# Reading an antibody interface on a flavin reductase, mutant by mutant

The target is a flavin reductase family protein from Arthrobacter, or possibly one domain of it. The site combines a short, arginine-bearing helix with neighboring strands and loops.

Target sequence: MSPHSALPAIDAQGLMEAFAGWGSAATVVTVNGADGMPCGVGASAAGPVSQDPPLIHVTLWRSPAARRVLGNSTFAVNVLSQVQAEGARRIARGSASGLVWRNDGGVPVLSGNTATIVCAPWNVYDGGDHVLLVGEVLKYNLGAARPLVLGYGLQSGTDEGGLQPMPVLWSWGRSGL

The binder is an antibody Fv, starting from: VH: QVQLVQSGAEVKKPGSSVKVSCKASGGSLSNHFLSWVRQAPGQGLEWMGWIAFTSGHANYAQKFQGRVIITADESSNTAYMELNSLKSEDTAVYYCAKKGYYKDSSGNYYYTDAFDIWGQGTMVTVSS VL: DIVLTQTPLSLPVSLGDQASISCRSSQSLLDYDGDNYLHWYLQKPGQSPKLLIYKASNRASGVPDRFSGSGSGTDFTLKISRVEAEDLGVYFCSQSYNVLKATFGAGTKLELK

The predicted pose of the binder on its target:
């Protein structure tokens, strides 16, 4: 290897650690499954795109769960709150157990969200090992609870149970719900 | 269970427009996409675009951008494809098609990501 | 744009023959989820296309086991172990690697010698 002519390889673990202090809202995308049962996937990132038209984005790992979401012309973006911290930890471990579902006009959503944003797909962009799903906002509602923030170490809740790591950006959402 | 039934054959003059309908029965198209695909005589298949039924938002193949308009009427469970400024090259059978899923013997559902439900096709002939 | 190239364009056979049809993609159709987003359809004369194989190797409902799909990445094959009269028609490959989009190969006509 020529040490003087090669760009250094990007250390993916180091890049994830650079985002440790980033702090992003824990976000889950939910749809009706083919059998009418709700399903979903955690998003690696989410945020606003446009005010007019009203667009948001979610960034999803390329996975079977993401393909199920992308097969639906309506999806919900669930911005999780601190009261959902245990459910979020289970999602990070690949488990859908303990999620509290409800129906919002035919769209499955999670109970207890900081915000619920119901969308239709606007477009989908290649993001390497992810896709960037842009959604047109059809409706939304806000809850009272404070957002659950994904970040290094200390976002999981009580000090009584010790520090429980919450998923960092990009470590979340590889498994479906 | 879903069936797609399309409107009848049409003969058109160059420069005119055509609007083909595709009605679903046996299930709702809400929360689904519908695609349009055409096939010129003796030729292969060309994907034209999709529509998201809930929003009415459509996305088009670059070749058809600006000439095709895909719409949906959710209340009647019907989609439409309108192709403007017709040329003789637009003579084709026009299909609506939906991606679906497969249920295995254990009752589990798998999205195929393939078009497994097709309308019967609508022949559009463009001649002077 | 992902281009699919089918070979041969015409495949004359006798009933009972084994048939093999190739589809080559201009880029890999193997996604990070481990699946190949390549599908096969049969269009019999006067009919709509019918799905045979999805995601390279999975037979659709009601498709006889004499049909099999194989391949990964850029090279895919559809095989018919023993051609029957109802298998005659045009075979298309299609990709859905581009989410919500599709492209199709030009087709392979399976016909009697």
């Amino acid at each position: 290897m020529s040490p003087h002519s090669a760009l250094p390889a990007i250390d993916a673990q180091g890049l994830m650690e650079a985002f440790a202090g980033w702090g992003s809202a824990a976000t889950v995308v939910t749809v009706n499954g083919a059998d009418g049962m709700p399903c979903g996937v955690g998003a690696s990132a989410a945020g606003p795109v446009s005010q007019d038209p009203p667009l948001i984005h979610v960034t999803l790992w390329r996975s079977p769960a993401a393909r199920r979401v992308l097969g639906n012309s309506t999806f919900a973006v669930n911005v999780l709150s601190q009261v959902q911290a245990e459910g979020a930890r289970r999602i990070a471990r690949g488990s859908a157990s303990g999620l509290v579902w409800r129906n919002d006009g035919g769209v499955p959503v999670l109970s207890g969200n900081t915000a619920t944003i119901v969308c239709a797909p606007w477009n989908v962009y290649d993001g390497g090992d992810h896709v960037l799903l842009v959604g047109e906002v059809l409706k939304y509602n806000l809850g009272a609870a404070r957002p659950l923030v994904l970040g290094y170490g200390l976002q999981s809740g009580t000090d009584e149970g010790g520090l429980q790591p919450m998923p960092v950006l990009w470590s979340w959402g590889r498994s479906g719900l | 269970q879903v069936q797609l039934v399309q409107s009848g054959a049409e003969v058109k003059k160059p420069g005119s427009s055509v609007k083909v309908s595709c009605k679903a029965s046996g299930g709702s198209l809400s929360n689904h996409f519908l695609s349009w695909v055409r096939q010129a005589p003796g030729q292969g298949l060309e994907w034209m675009g999709w529509i998201a039924f809930t929003s009415g938002h459509a996305n088009y193949a670059q070749k058809f951008q600006g000439r095709v308009i895909i719409t949906a009427d959710e209340s009647s469970n019907t989609a439409y494809m309108e192709l403007n400024s017709l040329k003789s090259e637009d003579t084709a059978v026009y299909y609506c098609a939906k991606k679906g899923y497969y249920k295995d013997s254990s009752g589990n559902y798998y999205y195929t990501d393939a078009f497994d439900i097709w309308g019967q096709g609508t022949m559009v002939t463009v001649s002077s | 744009d992902i281009v699919l190239t089918q070979t041969p364009l015409s495949l004359p056979v006798s009933l009972g023959d084994q048939a093999s049809i190739s589809c080559r993609s201009s880029q890999s159709l193997l996604d990070y989820d481990g699946d190949n987003y390549l599908h096969w359809y049969l269009q019999k004369p006067g009919q709509s296309p019918k799905l045979l194989i999805y995601k390279a190797s999975n037979r659709a409902s009601g498709v006889p086991d004499r049909f099999s799909g194989s391949g990964s990445g850029t090279d895919f094959t559809l095989k018919i172990s023993r051609v029957e009269a109802e298998d005659l028609g045009v075979y298309f490959c299609s990709q859905s690697y581009n989410v919500l989009k599709a492209t199709f190969g030009a087709g392979t006509k399976l016909e009697l010698k």

H: and L: mark the antibody's heavy and light chains, and target residues have no prefix. Numbering runs sequentially along each chain. Each mutant is built on and compared with the template, the best design so far. All structures and binding outcomes here are computed, with nothing measured.

## 1. H:H32→A

Q: In CDR-H1, H:H32 makes a backbone hydrogen bond to S73. What happens with alanine there?

A: The mutation is expected to enhance affinity and joins the template. The backbone bond survives, while neighboring H:N31 gains packing and a hydrogen bond with N72. A small side chain may let the loop settle more comfortably.

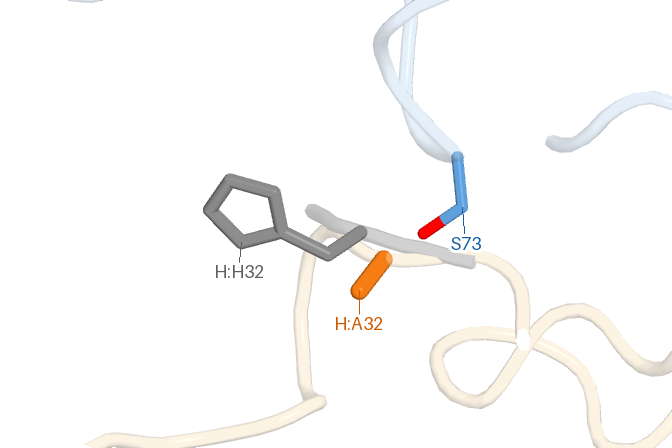
H:H32→A near S73, with the old side chain gray, the new one orange and target residues blue. Dashes in these pictures mark polar contacts in a single prediction; only those that persist from model to model count as bonds in the text.

## 2. H:H57→S

Q: H:H57 in CDR-H2 packs against W122 and hydrogen-bonds to its backbone. Can serine do the job?

A: It is predicted to be very harmful, and the complex can no longer be modelled confidently. Serine probably lacks both the reach for that bond and a ring to lay against tryptophan.

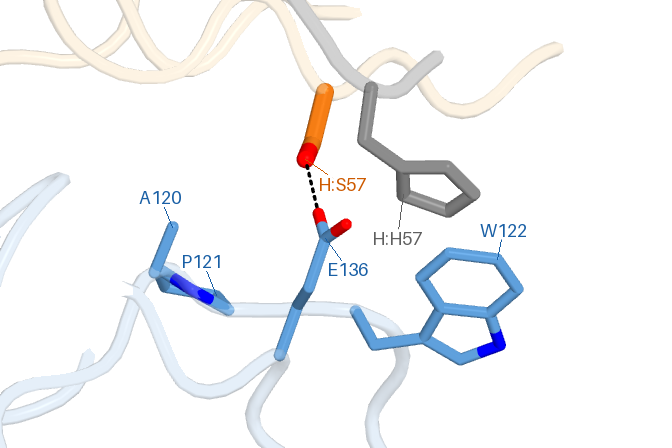
H:H57→S beside A120, P121, W122 and E136.

## 3. H:Y109→E/L:V99→A

Q: H:Y109 in CDR-H3 rests on A34 and D35, and L:V99 in CDR-L3 on R67 and L70. What does changing both do?

A: The predicted effect is neutral, so the template stays. Glutamate keeps A34 and alanine keeps L70. The lost contacts with D35 and R67 may be worth little, or the mutations may offset each other.

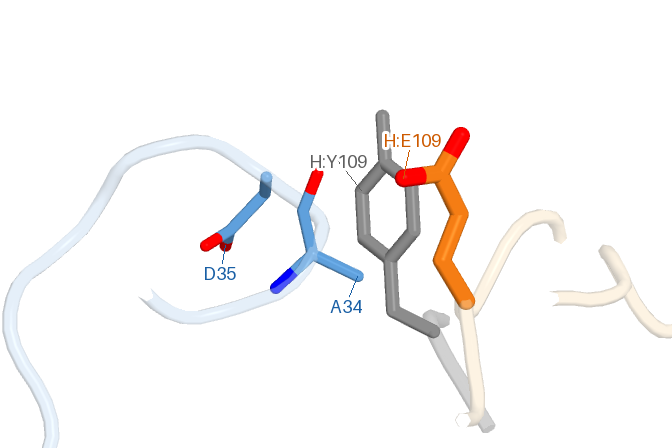
H:Y109→E beside A34 and D35.

## 4. L:Y32→F

Q: L:Y32 in CDR-L1 lies against R62, G128 and D129. Does its hydroxyl matter?

A: Removing it is expected to reduce affinity, and tyrosine stays. Phenylalanine still touches R62 and D129, though not G128. This charged patch may prefer a ring with a polar tip.

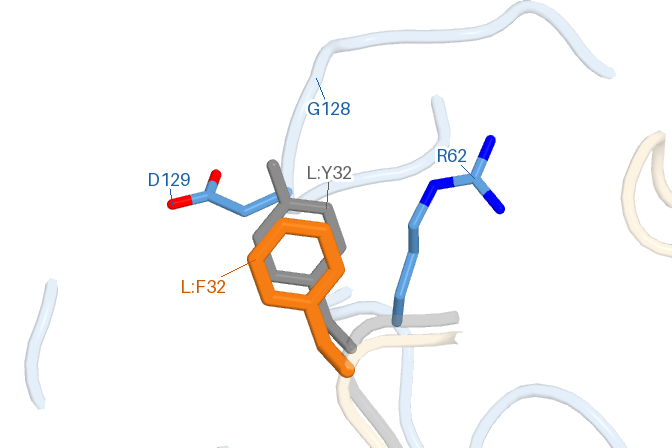
L:Y32→F with R62, G128 and D129.

## 5. L:S96→T

Q: L:S96 in CDR-L3 makes a backbone hydrogen bond to R67. How does threonine compare?

A: It is predicted to be helpful and is carried forward. The bond is unchanged, and H:Y111 trades packing on G71 for A34. The extra methyl may steady the loop, but the contacts offer no clear explanation.

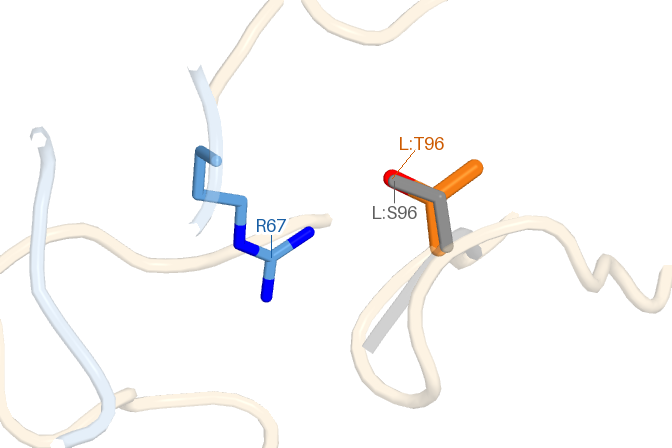
L:S96→T next to R67.

## 6. H:A32→H

Q: H:A32 bonds to S73 through the backbone. What if histidine returns, now that L:T96 is in place?

A: The predicted effect is negative, so alanine remains. The backbone bond persists, but H:N31 lets go of N72. This mirrors mutant 1 and again suggests a preference for a small residue.

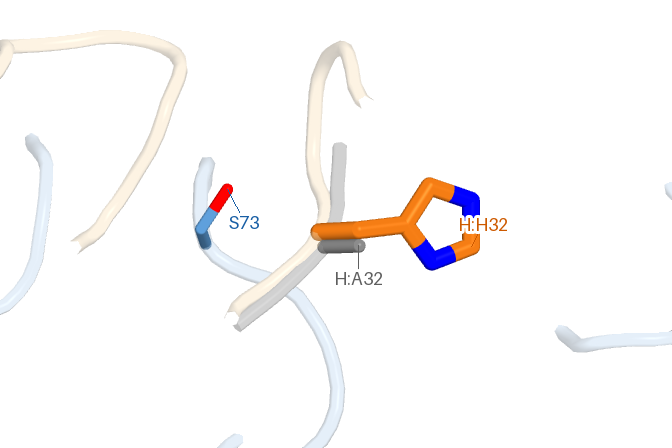
H:A32→H next to S73.

## 7. H:S55→Y

Q: H:S55 in CDR-H2 only grazes A120, E136 and L138. What would tyrosine do here?

A: It is expected to reduce affinity sharply and is dropped. No reliable binding arrangement emerges. The ring may simply not fit, since light contact need not mean spare room.

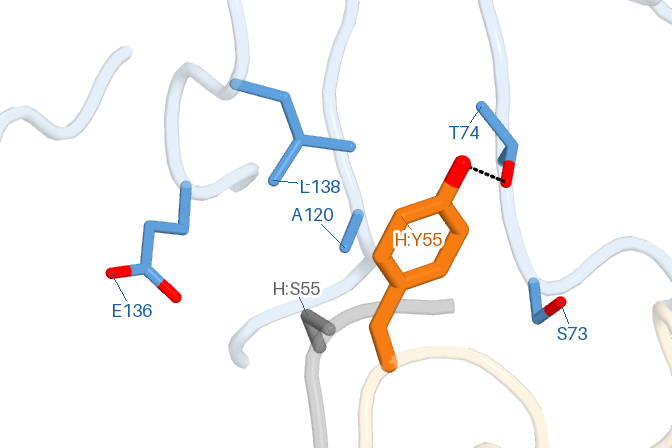
H:S55→Y among S73, T74, A120, E136 and L138.

## 8. L:L100→V

Q: L:L100 in CDR-L3 brushes L70 and V124. How does the shorter valine fare?

A: It is predicted to be very harmful, and leucine stays. Valine does pack on V124, but over in CDR-H1, H:N31 loses N72 and a hydrogen bond to the S73 backbone. Leucine may help position the loops, although the local contacts do not explain so large a drop.

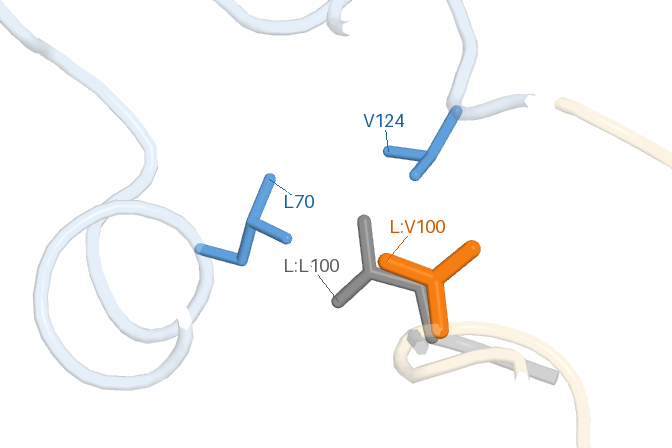
L:L100→V near L70 and V124.

## 9. H:A32→I/L:Y32→F

Q: H:A32 has its backbone bond to S73, and L:Y32 touches R62, G128 and D129. What if both become more hydrophobic?

A: The predicted effect is strongly negative, leaving the template unchanged. Both positions keep their contacts, but H:N31 loses N72. The light-chain mutation was unfavorable alone, and isoleucine's bulk may add to the cost, though its share is not isolated.

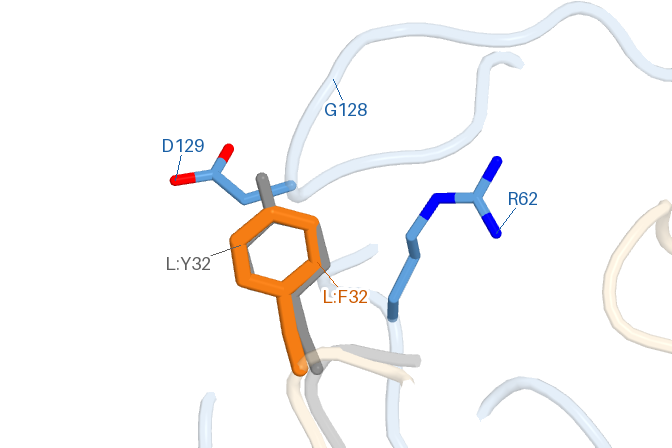
L:Y32→F, one mutation of the pair, with R62, G128 and D129.

## 10. L:T96→W

Q: L:T96 meets R67 through a backbone hydrogen bond. What about a much larger side chain?

A: Tryptophan is expected to reduce affinity, so threonine is retained. The ring adds no target contact. H:Y111 picks up G71, while H:N31 loses hydrogen bonds to N72, S73 and T74. The bulk may nudge the antibody into a poorer fit.

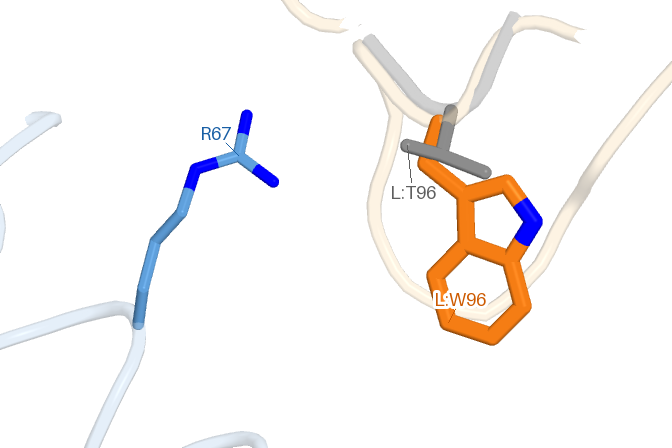
L:T96→W next to R67.

## 11. H:A32→L

Q: Can leucine replace H:A32, whose link to S73 runs through the backbone?

A: It is predicted to be harmful and is not kept. The bond holds, and H:N31 and H:Y111 even gain contacts, so the contacts do not account for the result. The common thread appears to be size, as every larger residue tried here is in a design that trails its alanine counterpart.

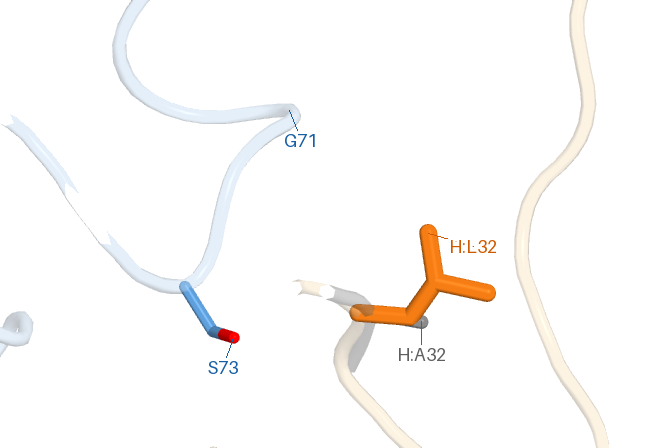
H:A32→L near G71 and S73.

## 12. L:V99→F

Q: L:V99 sits against R67 and L70. What does an aromatic ring do there?

A: It is expected to enhance affinity, and this mutant becomes the template. Phenylalanine keeps those partners and reaches R62, A66, V124 and V131, while L:N98 gains a hydrogen bond to R62. The ring likely fills a mostly hydrophobic hollow between helix and strands.

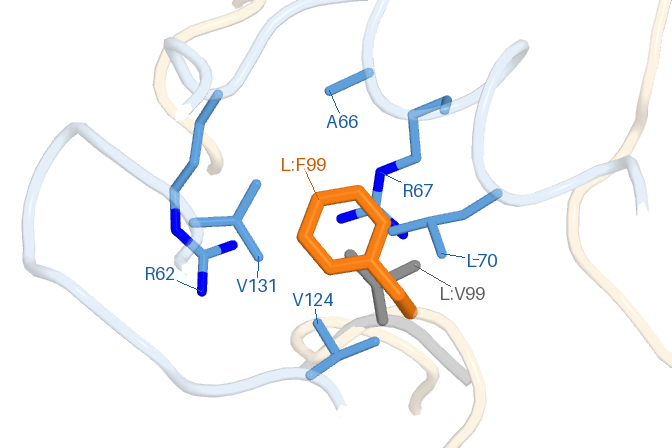
L:V99→F among R62, A66, R67, L70, V124 and V131.

## 13. H:F53→G/L:L100→A

Q: H:F53 in CDR-H2 has only glancing contact with S73, as does L:L100 with L70 and V124. What does trimming both do?

A: The predicted effect is negative, and neither mutation is kept. Glycine gains a backbone bond to S73, but alanine makes no lasting target contact, and H:N31 loses N72 and its backbone pairing with S73. Either large side chain could be supporting its loop, and the pair cannot tell us which.

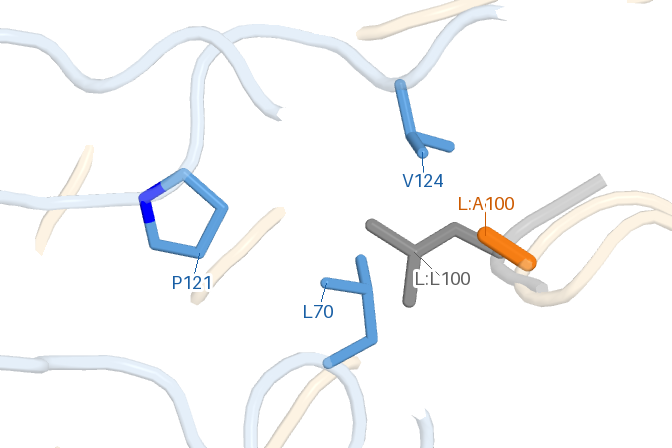
L:L100→A near L70, P121 and V124.

## 14. H:D113→E

Q: H:D113 in CDR-H3 forms a salt bridge with R67. Does the length of the acid matter?

A: Glutamate is predicted to be harmless but no better, so aspartate stays. The salt bridge holds with added packing on R67, while H:Y111 loses its bond to the A34 backbone. Either acid seems able to serve the flexible arginine.

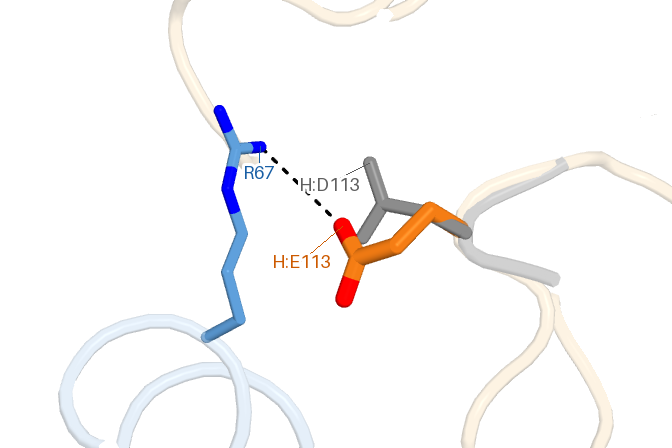
H:D113→E facing R67.

## 15. H:Y109→K/H:T112→N

Q: In CDR-H3, H:Y109 contacts A34 and D35, while H:T112 has no consistent target partner. What do lysine and asparagine bring?

A: Together they are expected to enhance affinity, and both enter the template. Lysine touches only A34, with no salt bridge to D35, and asparagine stays off the target. Between them, H:Y111 shifts its hydrogen bonding from the A34 backbone to those of N32 and G33. That reseating may explain the gain, but neither mutation can be credited alone.

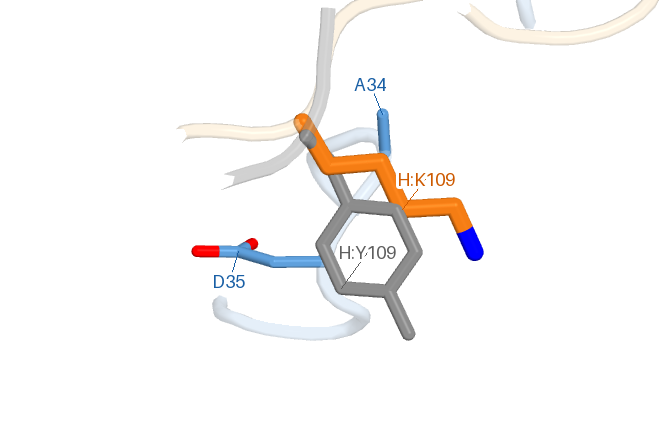
H:Y109→K beside A34 and D35.

## 16. L:F99→W/L:L100→S

Q: L:F99 nestles among A66, R67, L70, V124 and V131, and L:L100 skims L70, P121 and V124. How does a bigger ring with a small polar neighbor fare?

A: The pair is predicted to be very harmful and is dropped. Serine packs on V124 and bonds to its backbone, but tryptophan retains only L70 and V124, and H:W50 loses W122. The ring may be too large for the hollow, the leucine may be missed, or both.

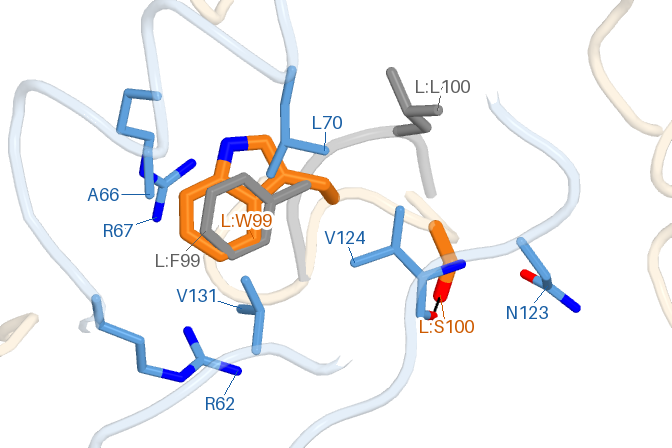
L:F99→W/L:L100→S among R62, A66, R67, L70, N123, V124 and V131.

## What this target wants

The best design is mutant 15, carrying H:H32→A/H:Y109→K/H:T112→N/L:S96→T/L:V99→F. It is predicted to bind far better than the start, with a confidently modelled interface.

Its sequence: VH: QVQLVQSGAEVKKPGSSVKVSCKASGGSLSNAFLSWVRQAPGQGLEWMGWIAFTSGHANYAQKFQGRVIITADESSNTAYMELNSLKSEDTAVYYCAKKGYYKDSSGNKYYNDAFDIWGQGTMVTVSS VL: DIVLTQTPLSLPVSLGDQASISCRSSQSLLDYDGDNYLHWYLQKPGQSPKLLIYKASNRASGVPDRFSGSGSGTDFTLKISRVEAEDLGVYFCSQTYNFLKATFGAGTKLELK

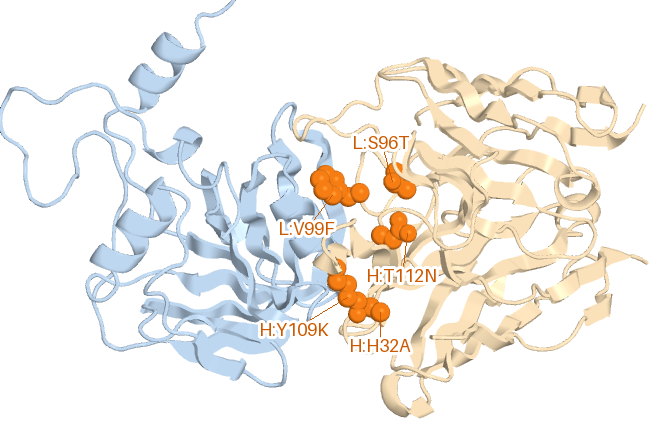
The final complex, with the target pale blue, the binder pale orange and side chains that differ from the start as orange spheres.

Around R62 and R67, the predictions favor acidic and polar partners: salt bridges from L:D31 to both, aspartate or glutamate at H:113 for R67, and tyrosine at L:32 against R62. Beside them, the hollow lined by A66, L70, V124 and V131 suits phenylalanine at L:99.

The heavy chain carries the rest of the modelled interface. H:N31 and H:T54 hydrogen-bond along the N72–T74 loop, H:H57 both packs on W122 and bonds to its backbone, and H:Y111 engages N32–A34, with H:K109 and H:N112 favored as a pair.

Where the backbone makes the contact, the predictions favor compact side chains, namely alanine at H:32 and threonine at L:96. They argue against bulk at those positions or at H:55, against shrinking H:H57, and against removing the hydroxyl of L:Y32. L:L100 also looks best left alone despite its faint contacts, since every mutant replacing it is predicted to bind less well.